Client: The target is a bacterial DUF4145 domain-containing protein: MLNQPSPDFSLIIKDNEKTAAQALSDGQFVQTYLLVHSLIEALLRHFLQISDEKNISFDKLIQKYRVYLDQMGYTIPTFLDELTQFNRRRNRIVHQLWRKGHSYTNLQAEPAARGAVIMYSLLIEWLETYDPAITQIGFRLDEGI
The starting minibinder is: NLERLKKIREMLKEIIMEVLKSHGAKFKADDSDTEELIEKIYKIAEDSDDYSEIAENILKLYRIYQEIVEILD

This is the structural model for those sequences.
């Protein structure tokens, strides 16, 4: 069993957040979307206390999040279906890159990239209701996006 | 935080309206379906001080936006 200290997780998250914000500002919408997808995966793994070494799919991660929410009994919106569609769109973007090339795919991705940033911000607000400490390590894009 | 959610609601409304306007070929202003969609967006984004109501309305706006993104693909 590997018990090595992990890298400074907070610095890794903040680096990805800064890079995603810069990518959005620079019109790199594919880059924005993929970075936000990685950030949401990291956020859910952290929230659910799932090791970064455990090999689970994003869809399985959503299922584990659903189980958590069912156990908590909260009635606030969950974004479960929205997360599923978000992951499906990530897969379509990756597929489109080799079928249509980066220039076409990036031009088409702007609405999706803007939506991804909104989803990330909302998911953080939702998860703070269960774990107020979640933003102490990162997981907060600048509201200026 | 209630104020942060209100800010996100307004940002999401603005993004939706901006996308609808910039893609006028698909969302023509003289189309009754587009006019109904715009009216629905404004009604959902009405001001509220109830956290649960704001949260539910943000989800409705996000779902509308996801559908718009699907149309534009």

Consultant: Every structure and binding outcome discussed here is a computational prediction rather than a measurement.

Client: The first mutant is p.Glu70Leu. The binder's Glu70, in helix 3, forms salt bridges with target Arg89 and Arg92. Does it outperform the starting sequence at binding?

Consultant: No, it is predicted to underperform. Leu70 only grazes target Arg89. An uncharged side chain cannot pair with these arginines, which probably explains the loss. The start remains the parent sequence, our best so far.

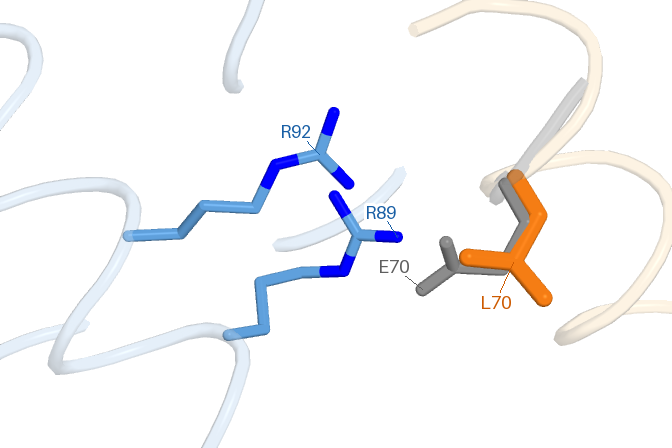
Close-up of p.Glu70Leu, with the old side chain gray, the new one orange, and target Arg89 and Arg92 blue. Throughout, dashed lines are the polar contacts of just the one model drawn; the text follows the consensus of the predictions, so the two can differ.

Client: Binder Leu5, in helix 1, rests against target Glu125 and Trp126, and binder Tyr62, in helix 3, against Glu82, Gly115, Ile118 and Met119. Does p.Leu5Thr/p.Tyr62Gln sacrifice binding strength?

Consultant: Yes, predicted strength falls sharply, and no reliable bound arrangement emerges. Smaller, more polar side chains may cover these largely nonpolar patches poorly, but neither mutation can be blamed alone.

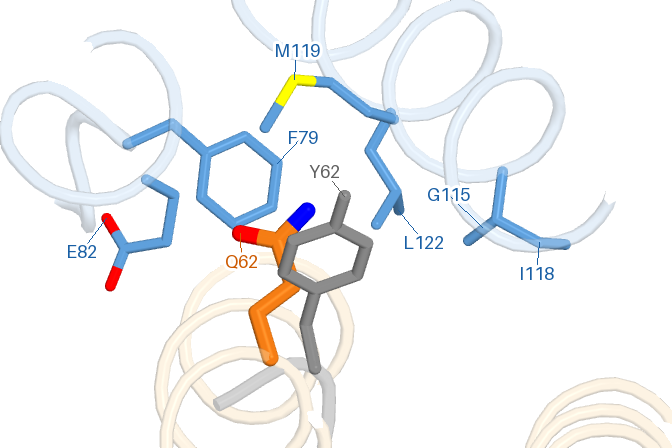
The p.Tyr62Gln mutation, overlaid on the parent's pose, with target residues including Glu82, Ile118 and Met119.

Client: Binder Glu18, in helix 1, makes a salt bridge with target Arg114, and Tyr62 packs as before. True or false: p.Glu18Leu/p.Tyr62Arg makes a weaker binder.

Consultant: True, it is predicted to be far weaker, and its placement is too uncertain to read contacts from. Losing a charge pair could contribute, as could putting a charge beside target Ile118 and Met119.

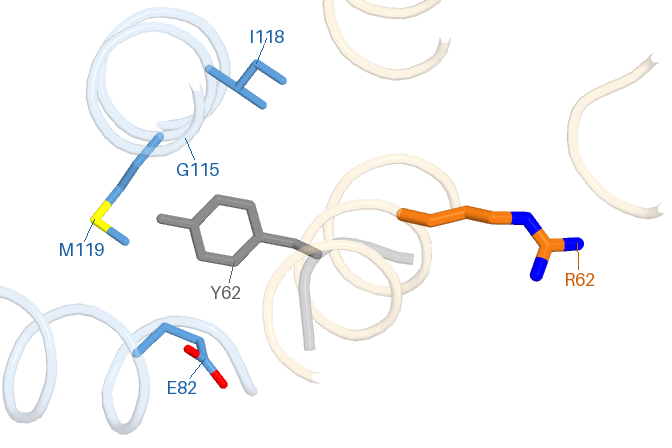
The p.Tyr62Arg mutation with target Glu82, Gly115, Ile118 and Met119.

Client: Binder Ile58, in helix 3, leans on target Leu122. Will the target be bound less tightly after p.Ile58Val?

Consultant: No, about equally tightly in the prediction. Val58 still reaches target Leu122, which binder Tyr62 now touches too, and the backbone of binder Asn1 gains a hydrogen bond to target Glu125. A slightly smaller hydrophobic residue seems sufficient. The parent sequence keeps Ile58.

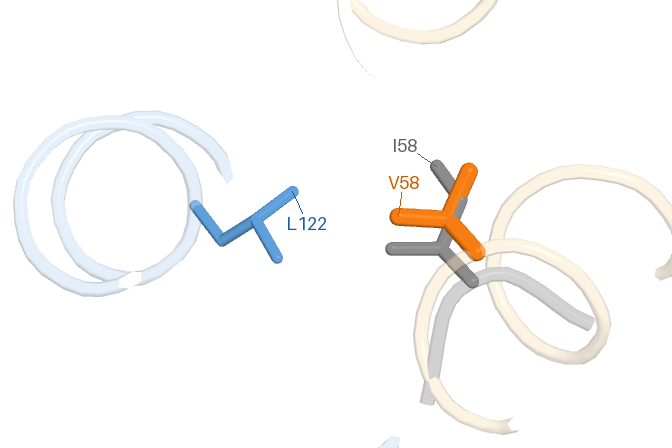
The p.Ile58Val mutation beside target Leu122.

Client: In helix 3, binder Arg63 packs and forms a salt bridge with target Glu82. Binder Tyr65 lies against target Pro111 and Gly115, hydrogen bonding to the proline's backbone. Is p.Arg63Leu/p.Tyr65Glu an improvement or a regression in binding?

Consultant: A large predicted regression, with no trustworthy pose. Leucine cannot keep the salt bridge, and glutamate lacks both the ring and the hydroxyl donor of tyrosine. Either loss, or both, may be responsible.

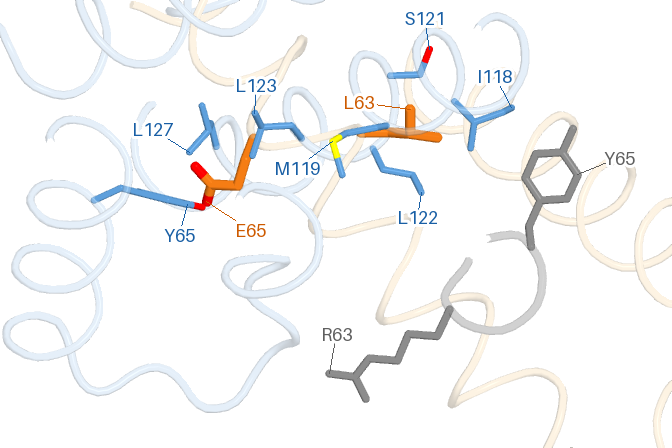
The p.Arg63Leu/p.Tyr65Glu mutant, overlaid on the parent's pose, with target residues including Ile118, Met119 and Leu122.

Client: Also in helix 3, binder Tyr51 just brushes target Glu125, Trp126 and Thr129. Binder Gln66 contacts target Glu82 and Gln85 and hydrogen bonds to the Glu82 backbone. Does p.Tyr51Ala/p.Gln66His outperform the parent sequence?

Consultant: No, they are expected to bind alike, so neither mutation is kept. Ala51 has no lasting contact, while His66 packs against target Arg89 and hydrogen bonds to it. Other contacts shuffle: binder Ile8 moves from target Leu122 to Ile118, for example, and binder Ser52 meets Trp126. Gains and losses may cancel.

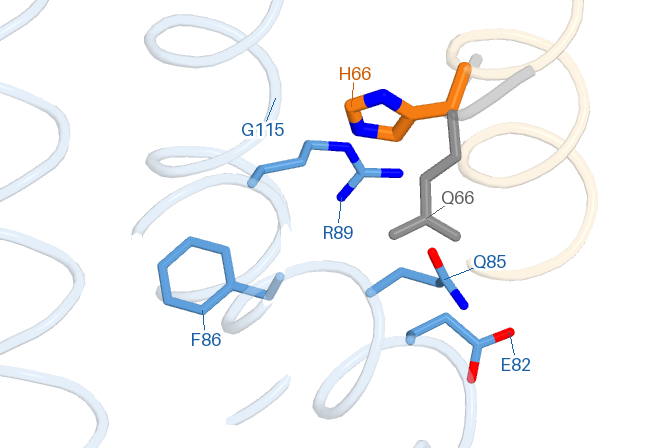
The p.Gln66His mutation with target residues including Glu82, Gln85 and Arg89.

Client: Binder Asn1, in the opening loop, hardly reaches target Glu125, while Tyr62 covers the patch around target Ile118 and Met119. Does p.Asn1Asp/p.Tyr62Ser sacrifice binding strength?

Consultant: Yes, a great deal of predicted strength, and the binder cannot be placed with confidence. All three mutants replacing Tyr62 fare this way, suggesting its large ring matters, although each carries another mutation.

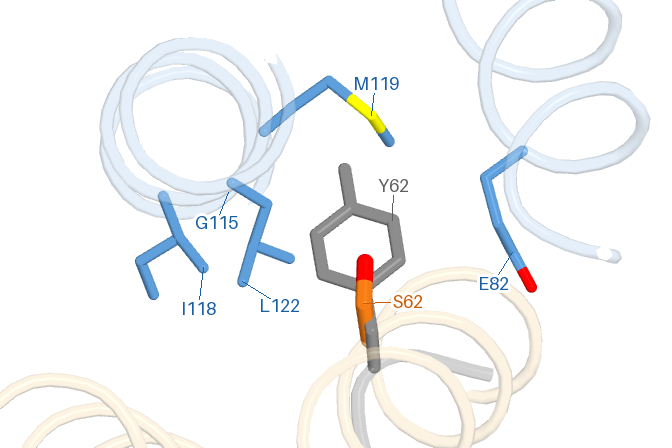
The p.Tyr62Ser mutation with target Glu82, Gly115, Ile118, Met119 and Leu122.

Client: Binder Met11, in helix 1, only skims target Ile118 and Ile145. True or false: p.Met11Arg weakens binding.

Consultant: False, predicted binding strengthens, and this mutant becomes the parent sequence. Arg11 packs against target Ile145 and hydrogen bonds to its backbone. Binder Arg4 also gains a salt bridge with target Glu128, and binder Ile8 meets Ile118. Arginine's reach and hydrogen bonding apparently outweigh the like charge of target Arg114 nearby.

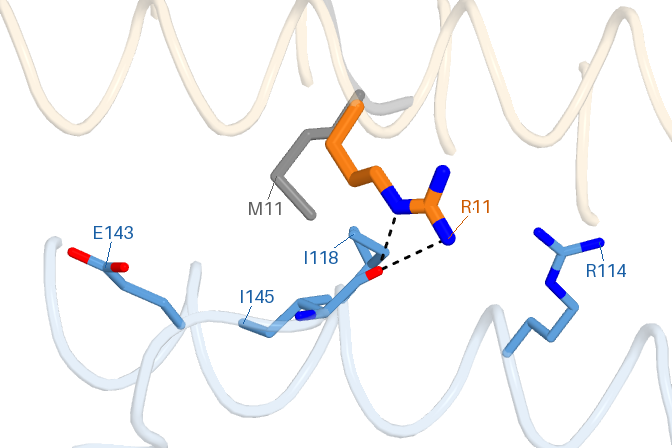
The p.Met11Arg mutation with target Arg114, Ile118, Glu143 and Ile145.

Client: In this parent, binder Glu70 and Asp73, just past helix 3, both pair with target Arg89 and Arg92. Will the target be bound less tightly after p.Glu70Asp/p.Asp73Glu?

Consultant: No, more tightly according to the prediction, so both mutations join Arg11 in the parent sequence. Asp70 pairs only with target Arg89, while Glu73 keeps both arginines. The contacts do not explain the gain. Exchanging side-chain lengths may position the charges better, but neither mutation can take sole credit.

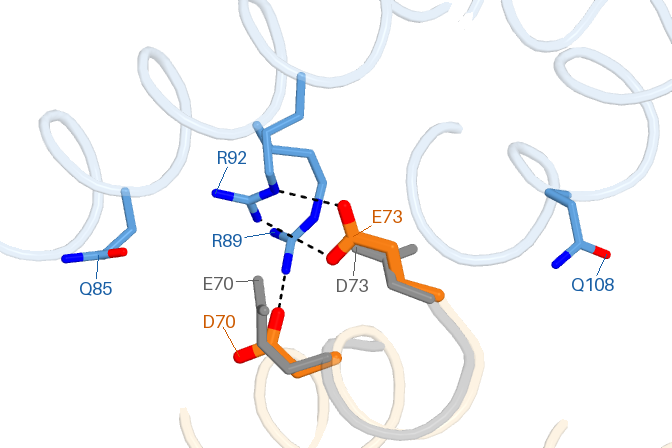
The p.Glu70Asp/p.Asp73Glu mutations with target Gln85, Arg89, Arg92 and Gln108.

Client: Binder Arg4, in helix 1, packs and pairs with target Glu125 and lies against the like-charged Arg140. Is p.Arg4Lys an improvement or a regression?

Consultant: A regression in computed binding. Lys4 keeps its contacts with target Glu125 and adds a salt bridge to Asp142, but no longer packs against Arg140. Positive charge alone seems insufficient, and arginine's broad, flat tip may fit better.

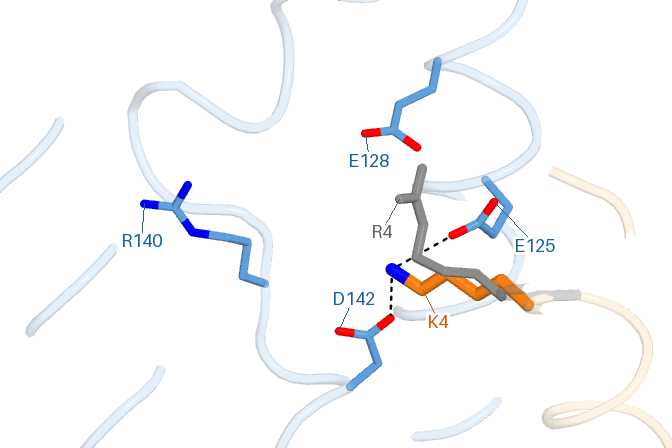
The p.Arg4Lys mutation with target Glu125, Glu128, Arg140 and Asp142.

Client: Binder Gln66 now hydrogen bonds to target Arg89. Does p.Gln66Phe outperform the parent sequence at binding?

Consultant: No, it underperforms in the prediction. Phe66 sits against target Arg89, Ala112 and Gly115, but the hydrogen bond is gone and binder Val69 loses touch with Arg89. This position probably prefers a hydrogen-bonding side chain, consistent with histidine being tolerated earlier.

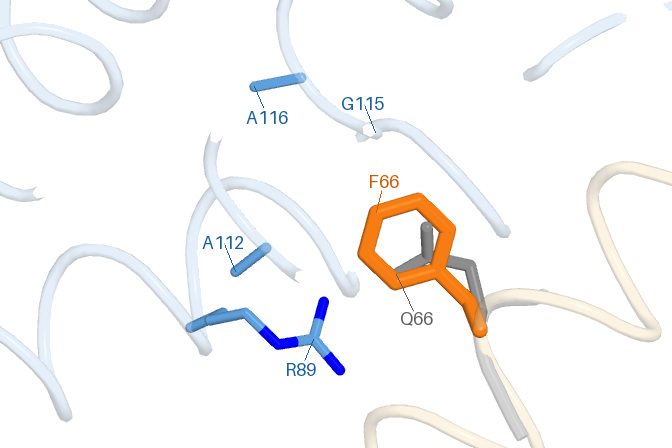
The p.Gln66Phe mutation with target Arg89, Ala112, Gly115 and Ala116.

Client: Binder Ala55, in helix 3, nestles against target Pro77 and Trp126, and Arg4 still meets target Glu125 and Arg140. Does p.Arg4Lys/p.Ala55Val sacrifice binding strength?

Consultant: Yes, modelled strength drops. Lys4 pairs with target Glu125, and Val55 adds contact with target Phe79. However, binder Ile8 leaves target Leu122, and Arg11 loses its hydrogen bond to Ile145. Since p.Arg4Lys is unfavorable alone, valine evidently fails to rescue it, but its own effect is unclear.

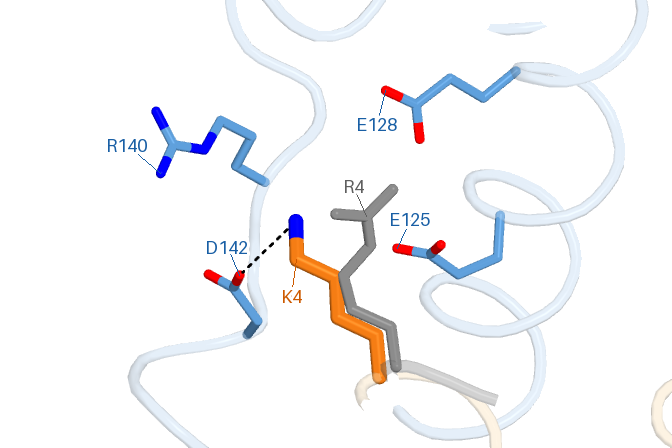
The p.Arg4Lys mutation of this pair, with target Glu125, Glu128, Arg140 and Asp142.

Client: Binder Ser52, in helix 3, has no stable target contact, while Gln66 bonds to target Arg89. True or false: p.Ser52Lys/p.Gln66Phe makes a weaker binder.

Consultant: True, it is predicted to be weaker. Lys52 finds no steady partner either. Phe66 rests on target Arg89 and Gly115, and binder Val69 again loses Arg89. This resembles p.Gln66Phe alone, making phenylalanine the likely cause.

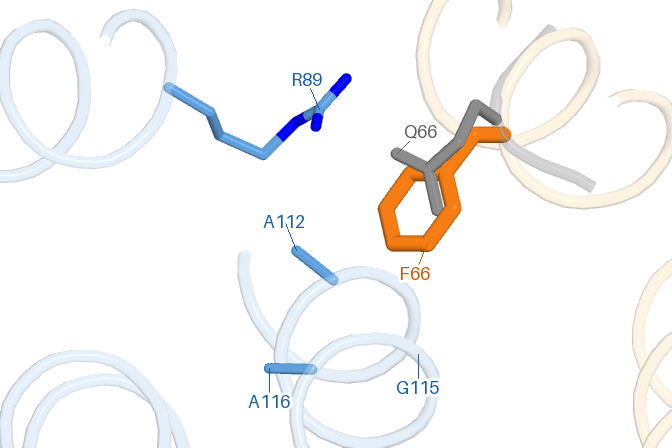
The p.Gln66Phe mutation of this pair, with target Arg89, Ala112, Gly115 and Ala116.

Client: In the current parent, binder Tyr51 lies against target Ile76. Will the target be bound less tightly after p.Tyr51His?

Consultant: Yes, far less tightly, as modelled. His51 makes no lasting contact and binder Leu59 loses target Glu82, though binder Asn1 gains a hydrogen bond to Glu125. Lost packing against Ile76 may matter. Yet alanine is tolerated here alongside p.Gln66His in the starting sequence, where Tyr51 only brushes the target, so any need for tyrosine seems to depend on context.

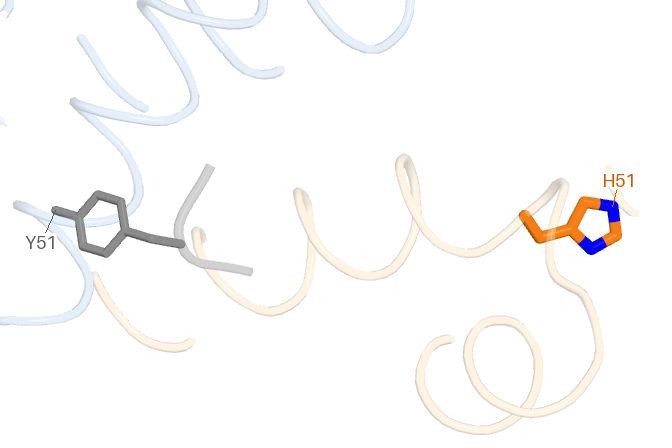
The p.Tyr51His mutation, with the parent binder overlaid on the new pose and no target residue near enough to draw.

Client: In helix 1, binder Arg9 has no steady target contact and Val19 only grazes target Arg114. Is p.Arg9Leu/p.Val19Tyr an improvement or a regression?

Consultant: A large regression in predicted binding. Leu9 has no steady contact either, while Tyr19 packs against target Pro111 and hydrogen bonds to Arg114. These added contacts do not explain the decline, and the mutations' effects cannot be separated.

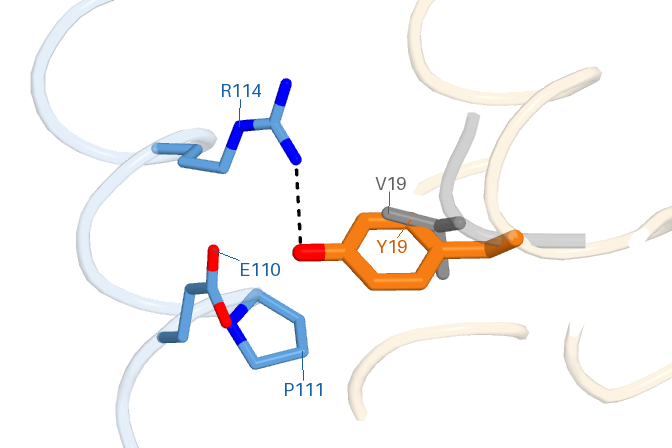
The p.Val19Tyr mutation with target Glu110, Pro111 and Arg114.

Client: Binder Glu56, in helix 3, touches target Pro77. Does p.Glu56Val outperform the parent sequence at binding?

Consultant: No, they are predicted to perform alike, and Glu56 stays. Val56 still touches target Pro77, and binder Gln66 gains contact with target Gln85. Packing here apparently needs no charge.

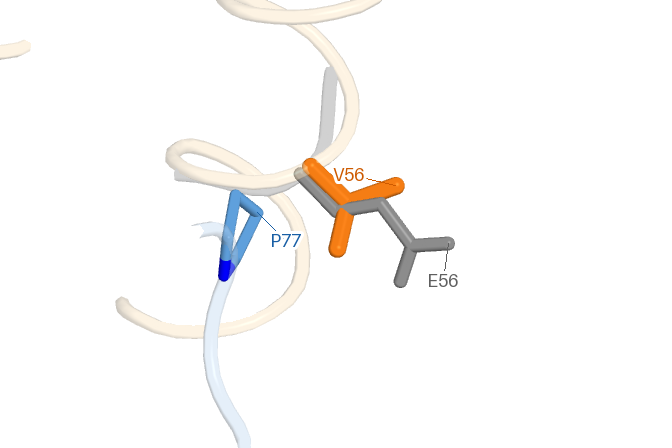
The p.Glu56Val mutation beside target Pro77.

Client: Which sequence is best overall?

Consultant: The p.Met11Arg/p.Glu70Asp/p.Asp73Glu mutant, which has a confidently modelled interface and is predicted to bind far better than the start: NLERLKKIRERLKEIIMEVLKSHGAKFKADDSDTEELIEKIYKIAEDSDDYSEIAENILKLYRIYQEIVDILE

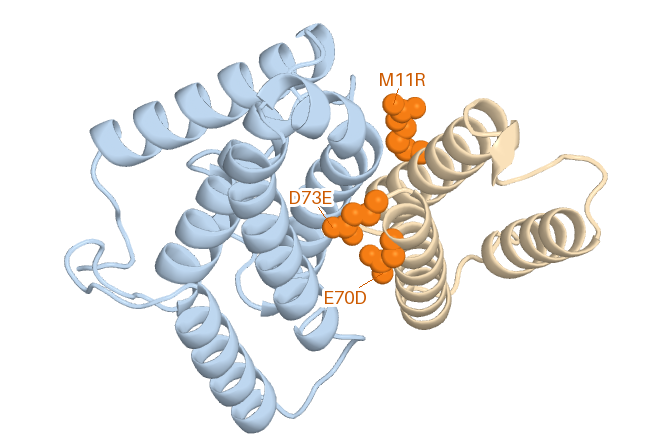
The final complex, with the target pale blue, the binder pale orange, and binder Arg11, Asp70 and Glu73 as orange spheres.

Client: What does this target want from a binder?

Consultant: The predictions favor a nonpolar center with charged edges. Binder Ile8, Leu12, Ile15 and Ile58 cover target Ile118 and Leu122, while Ala55 and Leu59 meet the region around target Pro77. Binder Tyr62 and Tyr65 supply rings against target Met119 and Pro111, though the evidence for them comes from paired mutations. In the final design, Tyr51 is also favored against target Ile76.

At the edges, they favor binder Asp70 and Glu73 together facing target Arg89 and Arg92, a hydrogen-bonding residue at 66, arginine at 4 beside target Glu125, and arginine at 11 reaching the backbone of target Ile145. Valine is tolerated at 56 or 58.

They argue against leucine at 70, lysine at 4, phenylalanine at 66, histidine at 51, the p.Arg9Leu/p.Val19Tyr pair, and trading the central tyrosines for small polar or charged residues. Extra contacts alone do not ensure better predicted binding.